Editing a nanobody against a DUF1318 protein

A glutamine at the end of a helix stood out in this site, offering both its side chain and its backbone for hydrogen bonds beside a patch of hydrophobic residues. It belonged to the target, a DUF1318 domain-containing protein from Dissulfuribacter thermophilus, of which the sequence here may be just one domain. Every structure and binding outcome below was computed, with no affinity measurements behind it.

Target: MFFVGMNYSAFAVDPIKEAKARMLKRIPAILELKQKGIVGENNRGFLELIRQDKRAKKLVDDENRDRRIIYAFISKQQGVSIDVVERLRAKQIRHKARPGEWLQDQTGRWYKKR

Starting nanobody: QVQLVESGGGLVQPGGSLRLSCAASGFTISDYDMYWVRQAPGKGPEWLSHMSLGDLNIKYTDSVKGRFTISRDNAKNTLYLQMNSLKPDDTAVYYCVAVDIFDEAIKYWGQGTQVTVSS

Predicted complex (target, then binder):
Amino acid sequence: MFFVGMNYSAFAVDPIKEAKARMLKRIPAILELKQKGIVGENNRGFLELIRQDKRAKKLVDDENRDRRIIYAFISKQQGVSIDVVERLRAKQIRHKARPGEWLQDQTGRWYKKR
Amino acid sequence: QVQLVESGGGLVQPGGSLRLSCAASGFTISDYDMYWVRQAPGKGPEWLSHMSLGDLNIKYTDSVKGRFTISRDNAKNTLYLQMNSLKPDDTAVYYCVAVDIFDEAIKYWGQGTQVTVSS
């Protein structure tokens, strides 16, 4: 969590807030790529290409870099392995996904959400 | 329709026990950090307890440690607070709060249940 101390004059940049801000801005593009079947959500809480697309690859890589920052923060904050955080995020994503989105099950198989 | 509904409050004598329930609908509670918060008359909210990452991380504020126990039943999509050794200072409206594990801007509050500890 970003915390502002009693004396705020030398306050540093919060990498978590920056990662979240970048992720928020990407949401419309991610939804469009999911609708087109170009990207899906894997079983470790990361985006993955379903079809080859050079522009989508950059967006996927940038999003996953920011997701990794968030997962590492939660892992450290909660004292659990990053693997646990990633699997919990993947589970949450499967619950929240809309019909037609590509998801990956625990065995690694890709499917479209019914 | 996202909803949290608290129940189980009431009047109890000092030293008594109560069990609060918080039934969730429209979302899955295991996707959320779950909190109990109370607000006594004329005071600010006090964040009593939370359950994070499912059951893996449970925390309590010092004023309730050893007396209150947070738990949940994922099959019933319900959070609980077992309150033992109740004191008059525990008199408050008790709320459950759900905060998304991965996006803390997403929060849901219940309407609260009154707990009154008095002889």
């Amino acid at each position: 969590m970003f915390f502002v101390g009693m004396n705020y004059s030398a306050f540093a940049v919060d990498p978590i807030k920056e990662a979240k801000a970048r992720m928020l801005k990407r949401i419309p593009a991610i939804l469009e790529l999911k609708q087109k079947g170009i990207v899906g959500e894997n079983n470790r809480g990361f985006l993955e290409l379903i079809r080859q697309d050079k522009r989508a690859k950059k967006l996927v890589d940038d999003e996953n870099r920011d997701r990794r920052i968030i997962y590492a923060f939660i892992s450290k904050q909660q004292g659990v392995s990053i693997d646990v955080v990633e699997r919990l995020r993947a589970k949450q994503i499967r619950h929240k996904a809309r019909p037609g989105e590509w998801l990956q099950d625990q065995t690694g198989r890709w499917y479209k959400k019914r | 329709q996202v909803q949290l509904v608290e129940s189980g409050g009431g009047l109890v004598q000092p030293g008594g026990s109560l069990r609060l329930s918080c039934a969730a609908s429209g979302f899955t509670i295991s996707d959320y950090d779950m909190y109990w918060v109370r607000q006594a008359p004329g005071k600010g909210p006090e964040w009593l307890s939370h359950m994070s990452l499912g059951d893996l991380n449970i925390k309590y504020t010092d004023s309730v440690k050893g007396r209150f126990t947070i738990s949940r039943d994922n099959a019933k999509n319900t959070l609980y607070l077992q309150m033992n050794s109740l004191k008059p200072d525990d008199t408050a409206v008790y709320y459950c709060v759900a905060v998304d594990i991965f996006d803390e801007a997403i929060k849901y509050w219940g309407q609260g249940t009154q707990v009154t500890v008095s002889s």

Numbering is sequential along each chain and follows no antibody scheme. At the start, the nanobody's CDR2 met that glutamine, Q78, while CDR1 faced the target's K91, Q92 and H95. CDR3 set F102 against the hydrophobic patch, with acidic residues on either side reaching for target lysines. Each mutant was built on, and compared with, the best design so far, called the reference. Edits always refer to nanobody residues.

A105E left predicted binding about unchanged. Neither the alanine nor the glutamate at this CDR3 position kept in steady touch with the target, so the added charge apparently had nothing to act on. The starting design remained the reference.

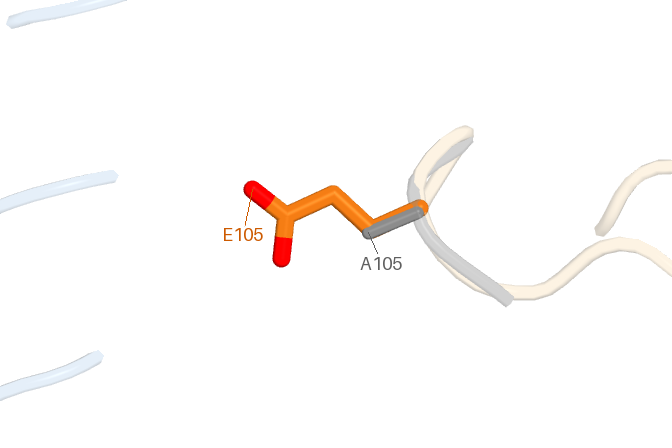
A105E, with the old side chain in gray and the new in orange; target residues are blue in the close-ups, but none is near enough to appear here. These views use one predicted model apiece and draw its polar contacts as dashes; the text goes by what most predictions agree on, which may be fewer bonds.

F102I was predicted to impair binding. The phenylalanine had lain against the target's Y71, I74, V85, L88, R89 and Q92, whereas the isoleucine mutant could not be placed reliably. Isoleucine is hydrophobic too, but its shorter, branched shape probably could not cover the same surface as a flat ring.

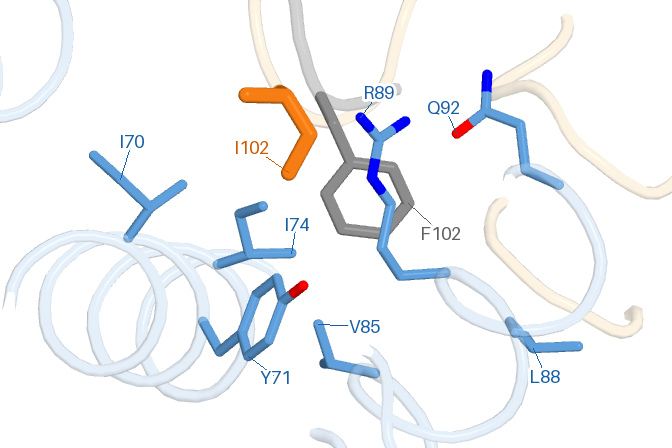
F102I among target residues including Y71, I74, V85 and L88.

N57S, D100S and F102Y together gave a predicted loss, with no trustworthy model of the complex. In the reference, N57 in CDR2 had hydrogen-bonded to the side chain and backbone of target Q78, and D100 in CDR3 had engaged Q92 and K96. The edits shortened the first, neutralized the second and added a hydroxyl to the ring at 102, so no single one could be blamed.

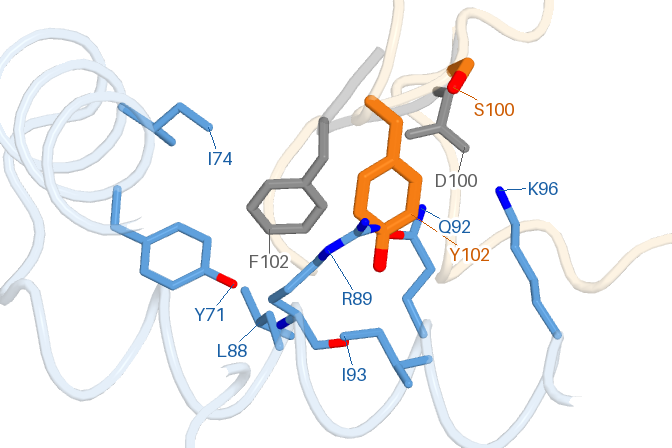
F102Y and D100S, with the mutant laid onto the reference pose near target Y71, L88, Q92 and K96.

With F102Q, the modelled interaction got weaker and the binding geometry became uncertain. Glutamine has reasonable length, but its polar amide was presumably a poor substitute for a ring among the target's Y71, I74, V85 and L88.

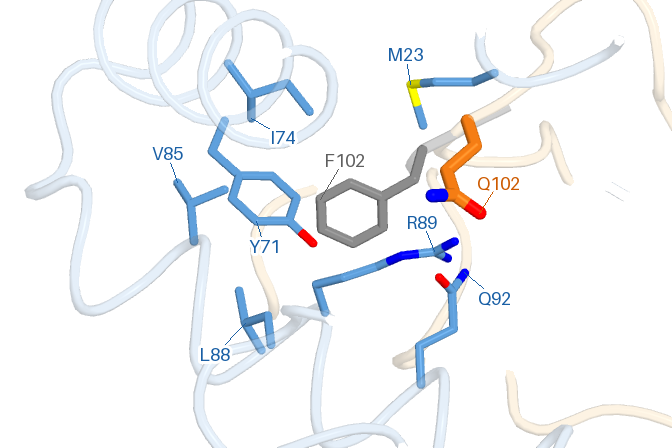
F102Q, overlaid on the reference pose beside target Y71, I74, V85 and L88.

E104I reduced predicted binding. This CDR3 glutamate had formed a salt bridge with target K20, and the mutant had no dependable pose. Isoleucine can neither pair with a charge nor hydrogen-bond through its side chain, so the position may have needed a polar group.

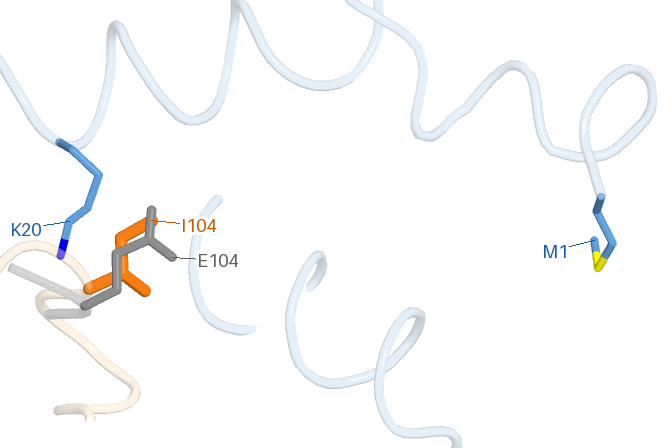
E104I with target M1 and K20.

F102R also came out as a predicted loss, without a clear placement on the target. Arginine is large and has a flat tip, but it would have brought a positive charge into a mostly hydrophobic patch bordered by the target's own R89.

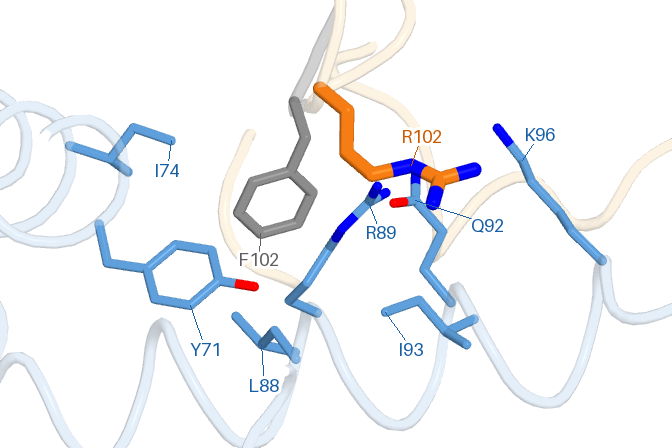
F102R, superposed on the reference pose near target Y71, I74, L88 and R89.

D100W weakened the modelled interaction. The aspartate had made a hydrogen bond to target Q92 and a salt bridge with K96, while the tryptophan mutant's position was unresolved. A bulky, uncharged ring likely suited this polar edge of the site poorly.

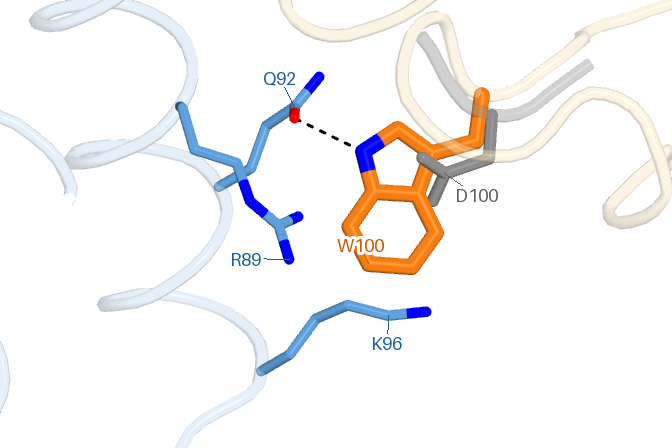
D100W alongside target R89, Q92 and K96.

F102D was predicted to impair binding, and no convincing complex emerged. Target R89 might seem a natural partner for an acid, but a short, charged side chain would have left the hydrophobic surface around it uncovered. The reference was still the starting design.

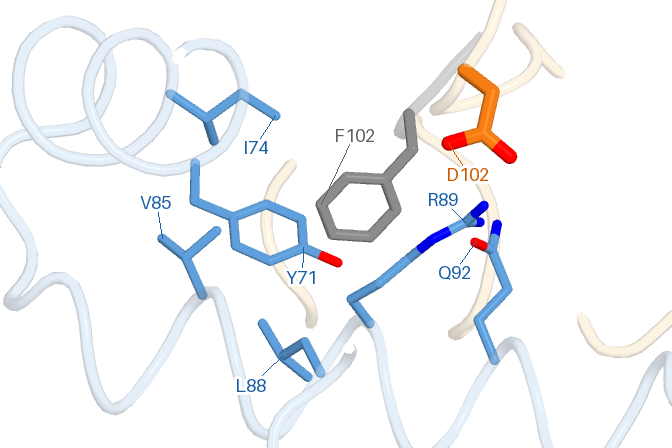
F102D, placed on the reference pose with target Y71, I74, L88 and R89.

D31S made little difference to predicted binding. In CDR1, the aspartate had rested against target Q92 and hydrogen-bonded to H95, whereas serine only grazed L88. The nanobody's T28 also left H95, S30 lost its bond to K91, and N57 lost its bond to the Q78 side chain, while the backbone of L53 gained one to Q78. These peripheral contacts seemed exchangeable, and the edit was not kept.

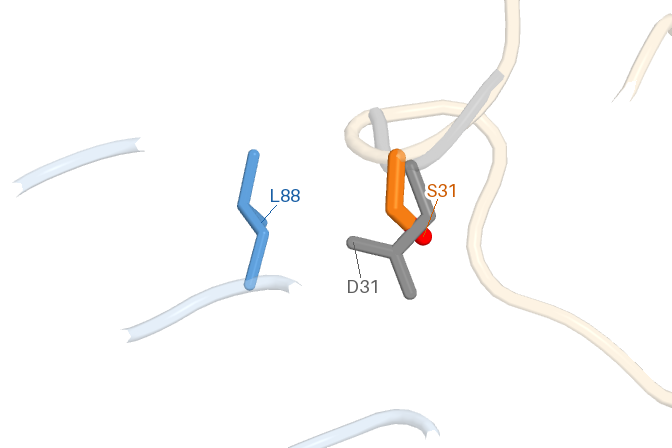
D31S near target L88, with the old binder laid onto the new pose.

For S30Y, L56V and F102Y combined, predicted binding was reduced and the pose was in doubt. S30 had hydrogen-bonded to target K91, and L56 in CDR2 had only brushed V80 and V84. Both mutants containing F102Y had now fared poorly, which cast suspicion on the hydroxyl, but that edit was not tested alone.

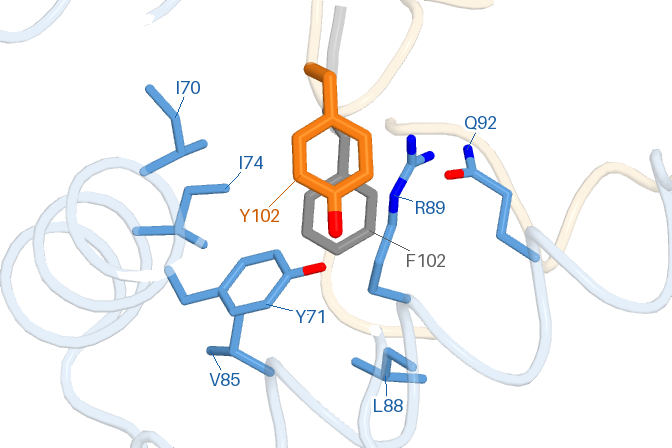
F102Y from the combined mutant, set onto the reference pose among target Y71, I74, V85 and L88.

S30D brought no clear predicted gain or loss. The serine's hydrogen bond to target K91 became a salt bridge, while the nanobody's N57 lost its bond to the backbone of Q78. Salt bridges near solvent often add little, because both charges are already well hydrated. The reference stayed as it was.

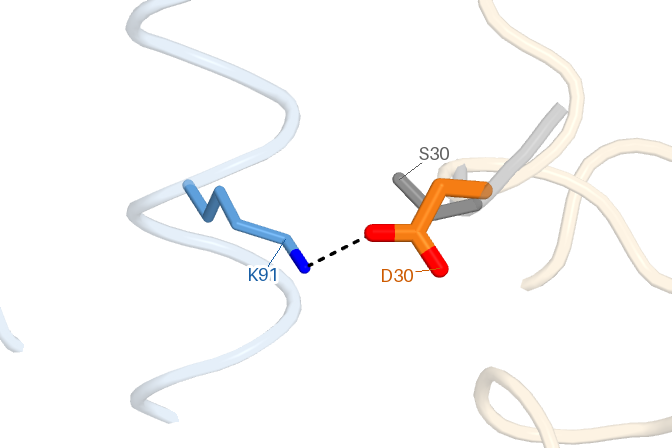
S30D next to target K91.

S30L gave a weaker modelled interaction, with no well-defined pose. Losing the bond to target K91 was probably not the whole reason, since D31S had lost it harmlessly. More likely, this spot beside a lysine tolerated small polar residues better than a larger hydrophobic one.

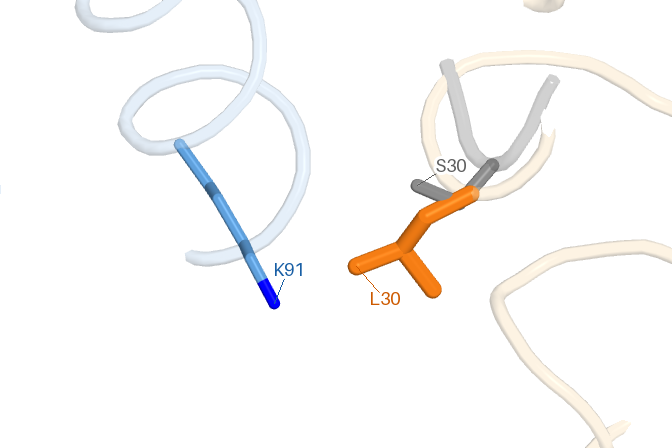
S30L and target K91.

I101V was predicted to improve binding by a large margin. The isoleucine in CDR3 had made only glancing contact with target I74, yet the smaller valine sat against both I74 and Q78. CDR1 rearranged as well: D31 traded its packing on Q92 for contact with L88 and a salt bridge with K91, and D33 gained a hydrogen bond to Q78. The T28 contact with H95 and the S30 bond to K91 disappeared. Removing one methyl group may have let the nanobody settle more snugly, and this mutant became the reference.

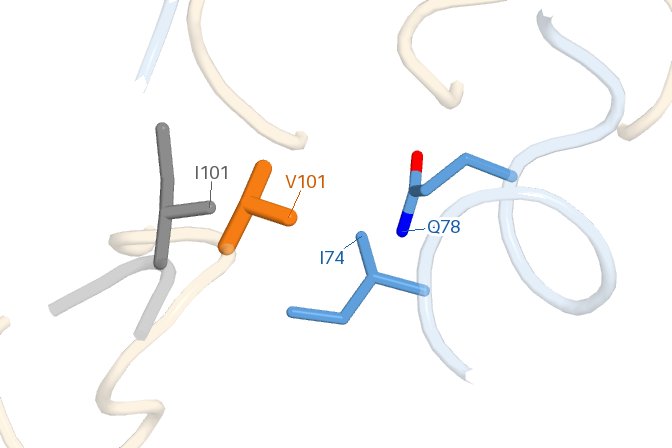
I101V with target I74 and Q78.

D33S produced a predicted gain. It gave up the CDR1 aspartate's hydrogen bond to target Q78, which the serine scarcely reached. In exchange, the nanobody's S52 pressed against Q78 and bonded to its backbone, and L53 packed against V80. A smaller, neutral residue plausibly gave CDR2 room to close around the glutamine. D33S joined I101V in the reference.

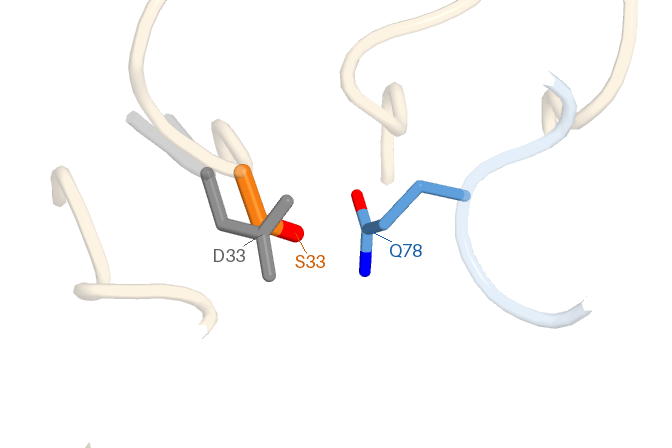
D33S beside target Q78.

Predicted binding was essentially unchanged by N57I. In this reference, the asparagine had hydrogen-bonded to the backbone of target Q77, and isoleucine instead lay against Q78 and G79. Packing seemed to replace the hydrogen bond about evenly, so the reference kept its asparagine.

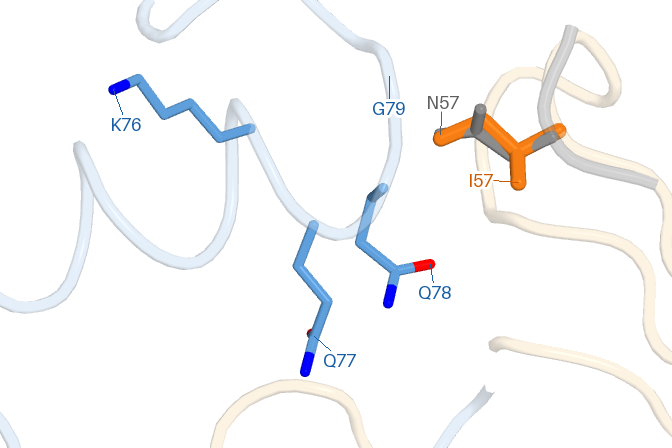
N57I near target Q77, Q78 and G79.

With D55G, L56T and N57I together, the modelled interaction got stronger. Position 55 had no lasting target contact before or after. L56 had none in this reference either, but threonine hydrogen-bonded to the backbone of target G79, and I57 again swapped the Q77 bond for packing on Q78 and G79. Since N57I alone had been neutral, the gain presumably needed at least one of the other edits. The new hydrogen bond and the glycine's backbone freedom were both candidates, and all three edits were carried forward.

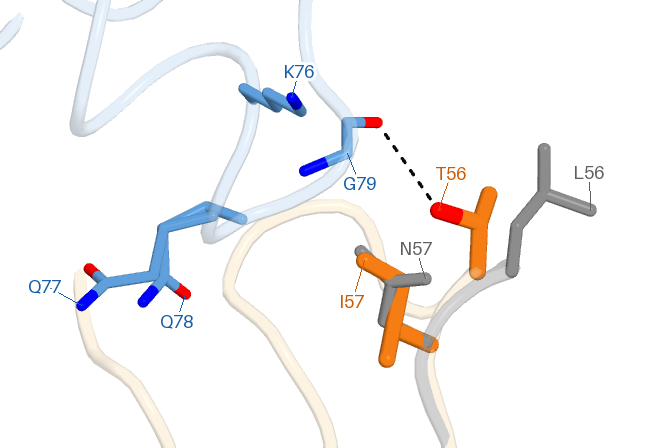
N57I and L56T along target K76, Q77, Q78 and G79.

L53H caused a large predicted loss. Like the leucine, histidine contacted target Q78, V80 and L88 and kept the backbone hydrogen bond to Q78. The nanobody even gained a bond from S33 to Q78 and packing of V101 on L88, so the contacts did not explain the result. One possibility was the cost of burying a polar ring against hydrophobic side chains.

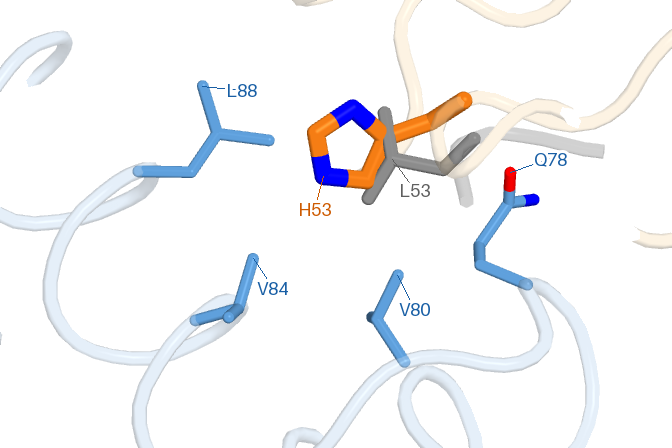
L53H among target Q78, V80, V84 and L88.

L53N was predicted to impair binding severely. Asparagine retained the contacts with target Q78 but no longer packed against V80 or L88. The nanobody's G54 gained a backbone-to-backbone bond with Q78, while T56 lost its bond to G79. Together with the histidine result, this suggested that position 53 needed a nonpolar side chain.

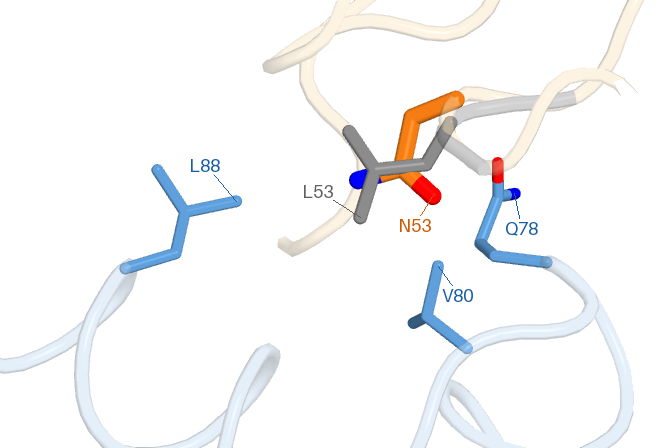
L53N with target Q78, V80 and L88.

F102N sharply reduced predicted binding, leaving no credible pose. The small amide presumably could not replace the ring's broad contact with the target's Y71, I74, V85, L88, R89 and Q92, even with the other gains in place. The reference was retained.

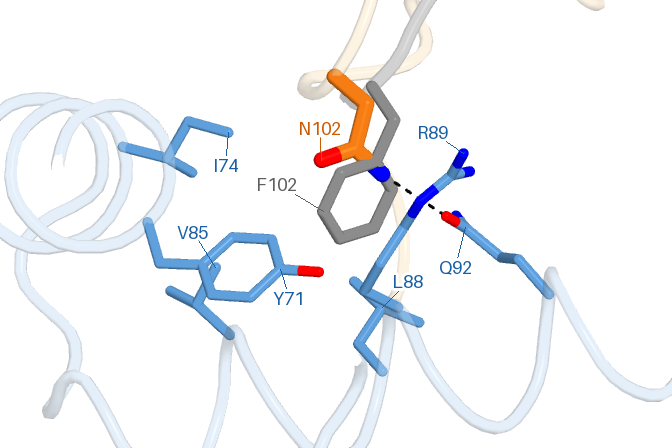
F102N surrounded by target Y71, I74, V85, L88, R89 and Q92.

The best design overall carried D33S, D55G, L56T, N57I and I101V. Its predicted binding was greatly improved over the start, and its interface was modelled with confidence.

Final nanobody: QVQLVESGGGLVQPGGSLRLSCAASGFTISDYSMYWVRQAPGKGPEWLSHMSLGGTIIKYTDSVKGRFTISRDNAKNTLYLQMNSLKPDDTAVYYCVAVDVFDEAIKYWGQGTQVTVSS

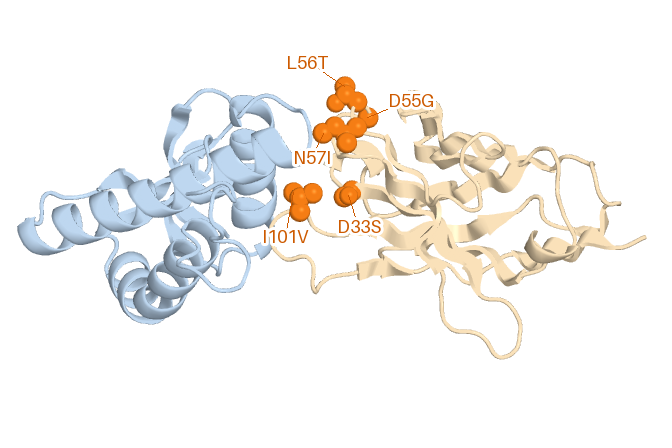
The whole final complex, with the target in pale blue, the nanobody in pale orange and the side chains that differ from the start as orange spheres.

The predictions favored a binder with two hydrophobic anchors: phenylalanine at 102 against the target's Y71, I74, V85 and L88, and leucine at 53 against V80 and L88. Between them, target Q78 was best accommodated by valine at 101 and serine at 33, with S52 and the backbone of L53 supplying hydrogen bonds. G55, T56 and I57 were favored as a set along the target's Q78 and G79.

Around the edge, the predictions supported polar residues. In the final model, the nanobody's D31 paired with K91, although serine had been tolerated there earlier. D100 bonded to Q92 and E104 to Q77, so their original salt bridges appeared dispensable. The changes to avoid were replacing the phenylalanine, putting a polar side chain at 53, or placing large hydrophobic residues at 30, 100 or 104. An added hydrogen bond or salt bridge did not by itself ensure a predicted gain, and the largest improvement came from making one side chain slightly smaller.